# Changing a minibinder against a sigma-70 region 4 protein, one residue at a time

The starting design is a helical minibinder of 71 residues that rests its second and third helices against the target, an RNA polymerase sigma-70 region 4 domain-containing protein from Bacilli.

Target sequence: MTPKNYLKQAYRLDNRIDKELLSLKELRVLAISTQTVSYEERISSPNKNTEAPFIRVLEKVYLLEGRINEQLDKFVNLKNQMQEAIDKLENIDLNIVLSYRYIHGMTWERIAEELNADVRTIYRWHTKALKLMQVPEKPIII

Starting binder: SSEKKEEALKAMEALEKLLEEAIGDGGDNIDDLIEAAMDIAMDLIDDVEDEEDQEELIDPLDKLIKKLRKR

In silico complex, binder last:
């Protein structure tokens, strides 16, 4: 696994976790709405199994919450491992470029602004940092 | 390797043209477009592999970003 592919995991994981949290919020709203509708439909319908679908929805919500918490833990552990690997770089500018990009998720232009550097300098620091960085022996893979 | 450098240059020129048209249409997402442009161009340069050829592509990268930022 290349240093670049190892580091890029954090960017995609951030986006995935945000999307799953949004989906979870939508499922909670649906579960609440389903409970309300199920109660009213049960009164006018002889089908006594209408509450079981609502309980199933709540079970799905709880399972999704558990999976999101597990992914969040993996994400935190990955970022900690990445920071330890980045900290082995002796050059502070190389460390900061990788940390800003892959730990903090900053855009290239924001990094250039924070470091008071131009695009050429950011590219050179990033490329040098990747060449010098060592992927951990047991990299966290998500 | 010289062939890969030429391919990277042509891809960066195509990227510039596409993004200039996108910026000209709206401009509301220029920060996102420049971020994408820099990311793609850095990957194109990395694919060249030869360090001397990569070095020759840094000025084209800088020129691309400056031109897109001009609006």
């Amino acid at each position: 696994m290349t240093p670049k592919n190892y580091l890029k995991q954090a960017y995609r994981l951030d986006n995935r976790i945000d999307k799953e949290l949004l989906s979870l919020k939508e499922l909670r709203v649906l579960a609440i709405s389903t409970q309300t509708v199920s109660y009213e439909e049960r009164i006018s319908s002889p089908n006594k199994n209408t509450e079981a679908p609502f309980i199933r929805v709540l079970e799905k919500v709880y399972l999704l919450e558990g999976r999101i918490n597990e992914q969040l833990d993996k994400f935190v552990n990955l970022k900690n491992q990445m920071q330890e690997a980045i900290d082995k770089l002796e050059n502070i500018d190389l460390n900061i470029v990788l940390s800003y990009r892959y730990i903090h998720g900053m855009t290239w232009e924001r990094i250039a602004e924070e470091l008071n550097a131009d695009v050429r300098t950011i590219y050179r620091w990033h490329t040098k940092a990747l060449k010098l960085m060592q992927v951990p022996e047991k990299p966290i893979i998500i | 390797s010289s062939e890969k450098k030429e391919e990277a240059l042509k891809a960066m020129e195509a990227l510039e043209k596409l993004l200039e048209e996108a910026i000209g249409d709206g401009g509301d997402n220029i920060d996102d477009l420049i971020e994408a442009a820099m990311d793609i161009a850095m990957d194109l340069i990395d694919d060249v592999e030869d360090e001397e050829d990569q070095e020759e592509l840094i000025d084209p990268l800088d020129k691309l970003i400056k031109k897109l930022r001009k609006r």

At the center of the interface, the binder's M38, M42, I45, I58, L61 and I65 cover a patch built around the target's W108, V119 and Y123. Around it, acidic binder residues form salt bridges with the target's K4, R101, R120, R124 and K131, while the binder's R69 pairs with target E109.

All structures and outcomes here are computed predictions, with no experimental check. Each mutant makes one change to the best design so far, the incumbent, and is compared with it.

## I to M at position 45

The binder's I45, in the second helix, leans against target Y123. Swapping it for the more flexible methionine is predicted to be tolerated, with no real gain, so the starting design stays.

M45 finds no lasting partner. The binder's D46 loses its hydrogen bond to Y123, and target K131 trades a salt bridge with binder E51 for a backbone hydrogen bond involving binder E49. Gains and losses may roughly cancel.

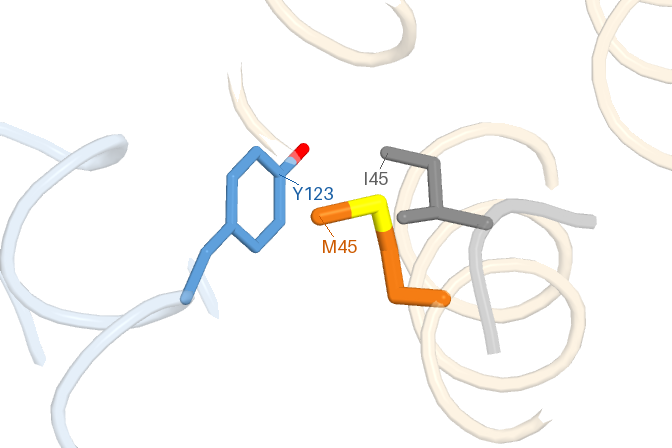
I to M at position 45, with the old side chain in gray, the new one in orange and the target's Y123 in blue. These views use one predicted model apiece and draw its polar contacts as dashes; a bond that most other predictions lack is treated as absent in the text.

## G to D at position 24

G24 lies in the binder's first helix and has no regular contact with the target. With aspartate here, the mutant ranks higher and becomes the incumbent.

D24 does not engage the target either. Elsewhere, binder M38 meets target E109 and binder Q54 hydrogen bonds to target K131, while the binder's I34 and L61 ease away from E109 and V119 respectively. Replacing a flexible glycine may steady the helix, though the contacts do not establish a cause.

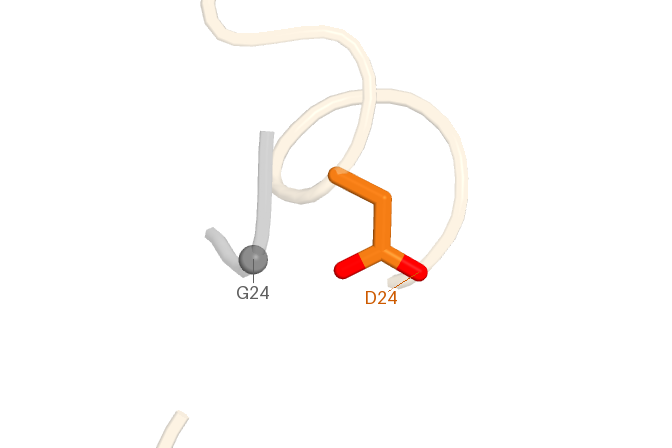
G to D at position 24, with no target residue near enough to draw.

## I to K at position 34

In the incumbent, the second helix's I34 only grazes target E109. Lysine, which brings a positive charge, comes out behind in the prediction.

No salt bridge to E109 appears, and K34 settles on no other partner. Binder Q54 also loses its hydrogen bond to target K131. Placing opposite charges near each other is apparently not enough to make them pair.

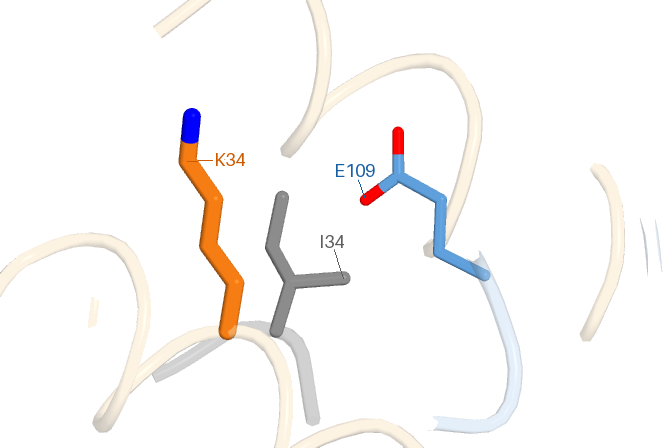
I to K at position 34, beside the target's E109.

## D to E at position 46

The binder's D46, late in the second helix, forms a salt bridge with target K4. Glutamate keeps the charge and adds a carbon to the side chain. The change is predicted to impair binding.

E46 retains the bridge and also lies against the target's K4 and L130, so the contacts do not explain the decline. The longer chain may cost more to hold still.

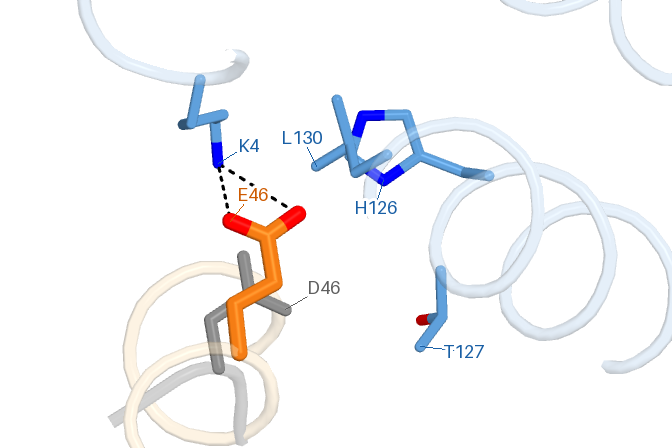
D to E at position 46, among the target's K4, H126, T127 and L130.

## R to Y at position 69

Near the end of the binder's third helix, R69 pairs with target E109. The tyrosine mutant ranks far lower.

The prediction cannot place this binder on the target with confidence, so there are no reliable new contacts to read. A neutral ring cannot replace a salt bridge, which suggests that the charge pair helps anchor this end of the helix.

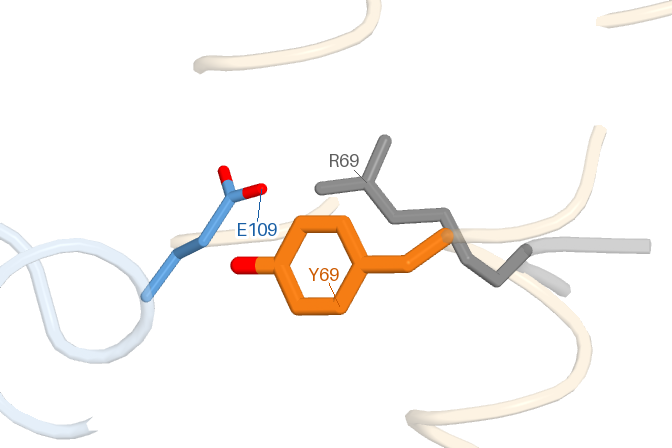
R to Y at position 69, with the target's E109.

## M to Q at position 42

From the second helix, the binder's M42 nestles among the rings of target W108, Y123 and H126. Glutamine is similar in length but polar, and it is predicted to be very damaging.

Q42 still touches W108 and H126, and hydrogen bonds to the latter, but gives up Y123. The binder's E35 and D39 lose their hydrogen bonds to W108 as well. The new bond probably cannot repay the cost of putting an amide in this aromatic pocket.

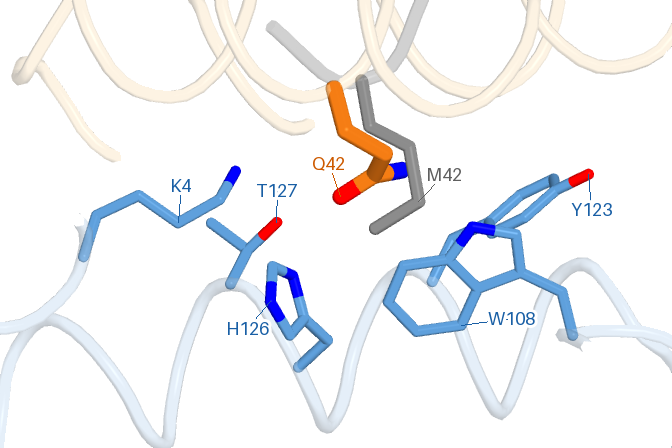
M to Q at position 42, with the target's K4, W108, Y123, H126 and T127.

## E to Y at position 35

The binder's E35, in the second helix, forms a salt bridge with target R101, rests against T107 and W108, and hydrogen bonds to the W108 backbone. Tyrosine in its place comes out far behind in the prediction.

No dependable binding arrangement emerges. The bulky ring may fit poorly where the carboxylate sat, although this mutant alone cannot separate added size from lost charge.

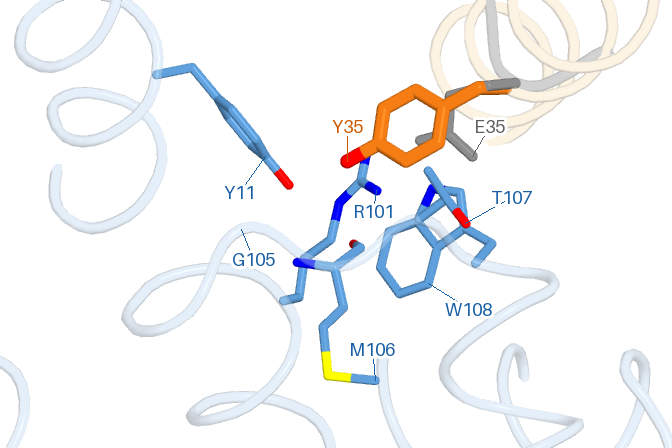
E to Y at position 35, overlaid on the earlier design's pose near the target's Y11, R101, T107 and W108.

## M to Y at position 42

This change puts an aromatic ring where binder M42 meets the target's W108, Y123 and H126. The mutant ranks about level with the incumbent, which keeps its methionine.

Y42 sits against target W108, V119 and Y123 and hydrogen bonds to the V119 backbone. Set beside glutamine, this suggests that the pocket accepts different shapes if they offer enough nonpolar surface.

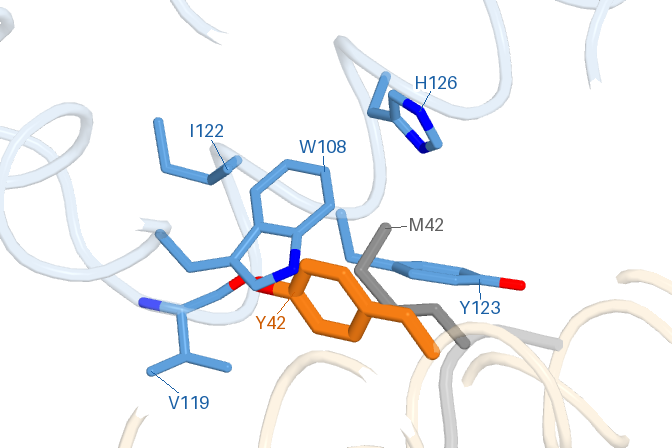
M to Y at position 42, with the target's W108, V119, I122, Y123 and H126.

## L to E at position 61

L61, on the binder's third helix, makes a nonpolar contact with target Y123. Changing it to glutamate is predicted to impair binding.

E61 has no consistent target partner, and the binder sits in a different pose. A likely reading is that a charge is hard to accommodate beside the hydrophobic center, even against a target site rich in positive residues.

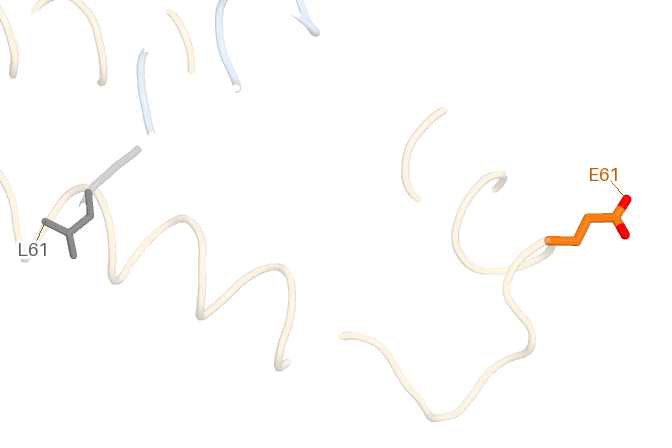
L to E at position 61, with the old binder overlaid on the new pose and no target residue near enough to draw.

## M to Q at position 38

The binder's M38, in the second helix, touches target W108, E109 and V119. Glutamine here is predicted to be advantageous, and it joins D24 in a new incumbent.

Q38 lies against W108 and Y123 and hydrogen bonds to both E109 and Y123 on the target. Binder D46 gains contact with target L130, although binder E35 lets go of R101 and the W108 backbone. Unlike position 42, this site seems to give an amide enough well-placed partners to make up for the water it sheds.

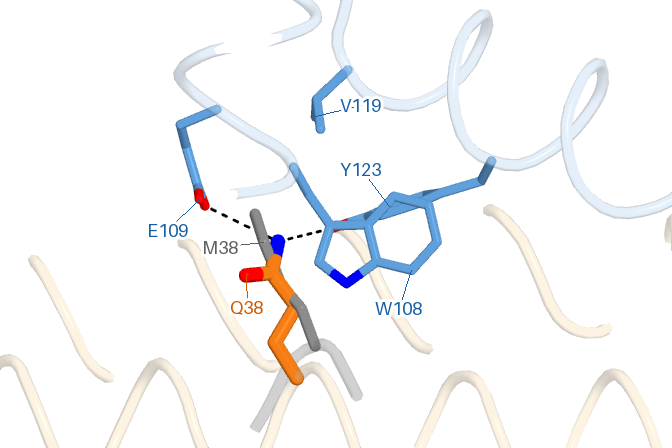
M to Q at position 38, with the target's W108, E109, V119 and Y123.

## I to H at position 58

On the third helix, the binder's I58 fits against target R120, Y123 and R124. With histidine, the design ranks far lower.

H58 keeps Y123 and R124 and adds a hydrogen bond to target T127, but loses R120. The binder shifts, and its M42 parts from target H126. A branched hydrocarbon probably matches the tyrosine ring and arginine stems better than a flat, polar ring does.

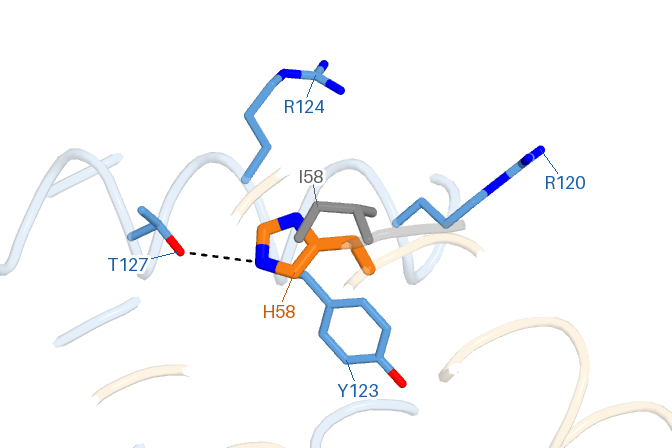
I to H at position 58, with the target's R120, Y123, R124 and T127.

## M to R at position 42

Binder M42 still occupies the pocket formed by target W108, Y123 and H126. Arginine, long and positively charged, is predicted to impair binding severely.

The binder's placement becomes uncertain. Arginine can stack on aromatic rings, but burying its charge here is probably too costly. That fits the pocket's apparent preference for methionine or tyrosine over glutamine.

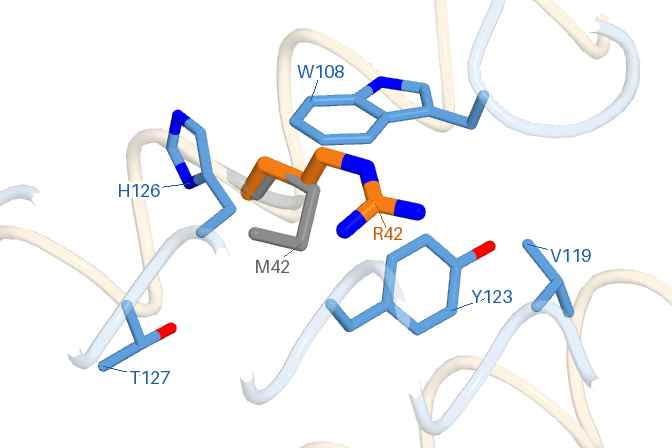
M to R at position 42, overlaid on the earlier design's pose with the target's W108, V119, Y123, H126 and T127.

## E to P at position 55

The binder's E55, in the third helix, lies along target R124 and forms a salt bridge with it. Proline is predicted to be highly damaging.

P55 holds no contact with the target, and binder M42 loses touch with target H126. Besides removing the charge, proline lacks the backbone hydrogen that a helix uses for bonding, so both the missing bridge and a disturbed helix could contribute.

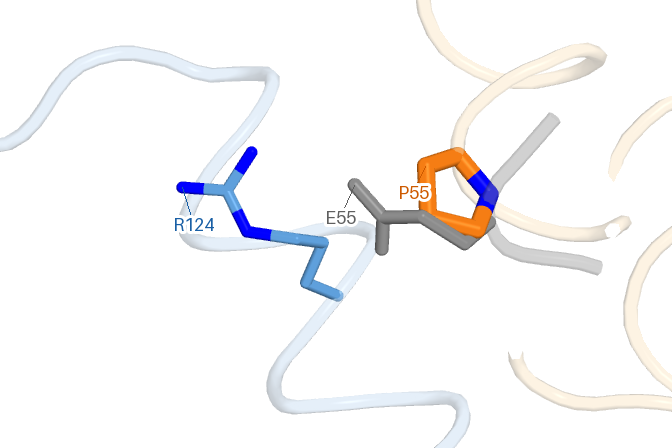
E to P at position 55, beside the target's R124.

## E to D at position 35

With Q38 in place, the binder's E35 only brushes target T107. Shortening it to aspartate leaves the ranking essentially unchanged, and the incumbent stays.

D35 forms a salt bridge with target R101, rests on T107 and hydrogen bonds to the W108 backbone. These attractive contacts bring no clear gain, so they may be worth little in this background.

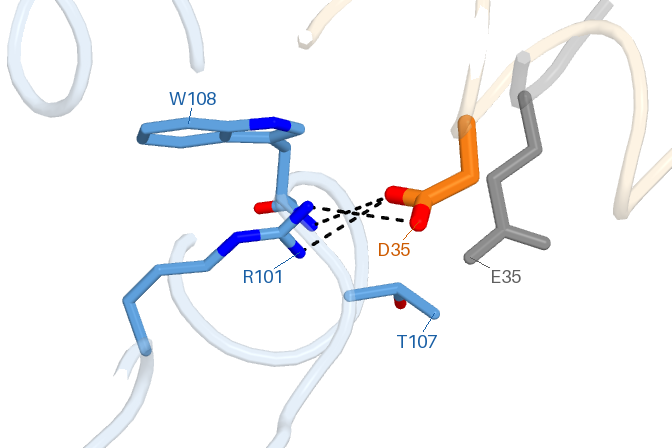
E to D at position 35, with the target's R101, T107 and W108.

## E to K at position 35

Lysine reverses the charge of the same binder residue, E35, at its glancing contact with target T107. The mutant comes out neither ahead nor behind in the prediction and is not carried forward.

K35 likewise just skims T107. Charge here seems to matter little in this incumbent. The earlier tyrosine result may reflect bulk, or the closer engagement of position 35 when the binder still had M38.

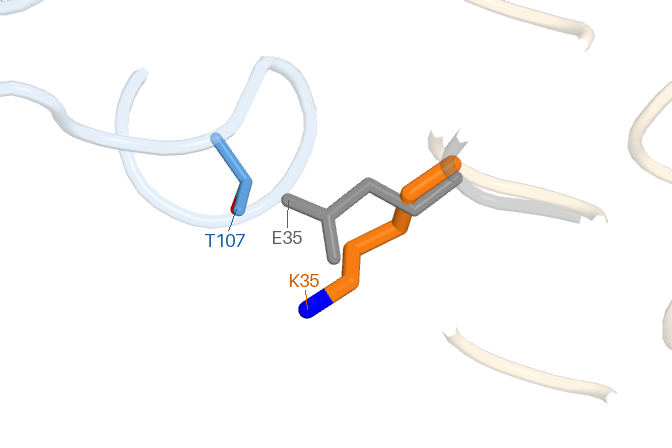
E to K at position 35, beside the target's T107.

## D to T at position 39

The binder's D39, in the second helix, makes a salt bridge with target R101 and a hydrogen bond to W108. Neutral threonine is predicted to improve binding, and this mutant takes over as the incumbent.

T39 hydrogen bonds to both target residues, while binder E35 recovers its bridge to R101 and its bond to the W108 backbone. Removing one of the neighboring negative charges may let the other settle against the arginine.

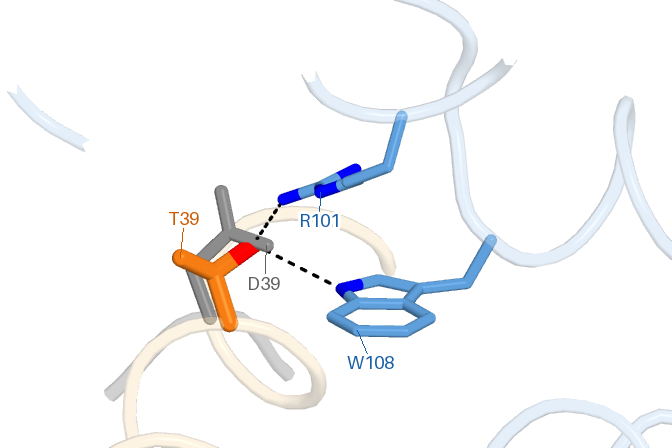
D to T at position 39, with the target's R101 and W108.

## I to M at position 34

Binder I34 remains at the fringe of the interface, in faint contact with target E109. Methionine keeps it nonpolar but removes the branch. This mutant comes out far behind in the prediction.

M34 has no stable target contact. Binder E35 gains a hydrogen bond to target Y11, and binder D46 leaves target L130, which hardly explains so large a fall. Since lysine also ranks lower here, isoleucine's shape may help support the binder's own structure.

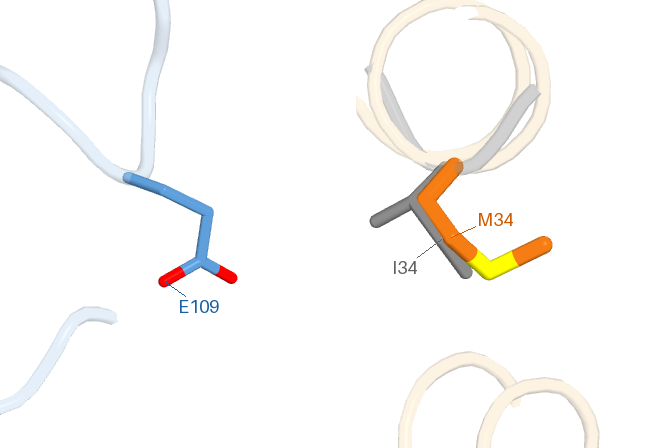
I to M at position 34, beside the target's E109.

## The resulting design

Best binder overall: SSEKKEEALKAMEALEKLLEEAIDDGGDNIDDLIEAAQTIAMDLIDDVEDEEDQEELIDPLDKLIKKLRKR

It carries G to D at position 24, M to Q at position 38 and D to T at position 39. It ranks far higher than the starting design, and its interface is predicted with confidence.

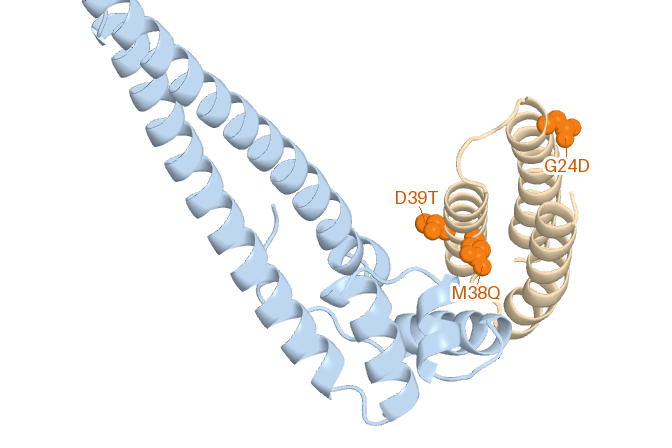
The whole final complex, with the target in pale blue, the binder in pale orange and the changed side chains D24, Q38 and T39 as orange spheres.

## What this target wants from a binder

The predictions favor a nonpolar center over the target's W108 and Y123: methionine at binder position 42, with tyrosine tolerated, isoleucine at 58 and leucine at 61. Beside it, they favor neutral hydrogen bonding side chains, with binder Q38 reaching target E109 and Y123, and binder T39 reaching R101 and W108.

Around the rim, the favored design is mostly acidic. Its E55 pairs with target R124, D59 and D62 with R120, and D43 and D47 with K4, while its R69 supplies a positive partner for target E109. Binder position 35 accepts glutamate, aspartate or lysine, at least alongside Q38 and D39. The predictions also prefer the binder's D24, I34 and D46 to the alternatives tried, for reasons the contacts leave open.

They argue against charged or strongly polar side chains in the center, proline at position 55, and tyrosine in place of a salt-bridging E35 or R69. An added hydrogen bond appears to help when it complements the central packing, and seems a poor trade when it loosens it.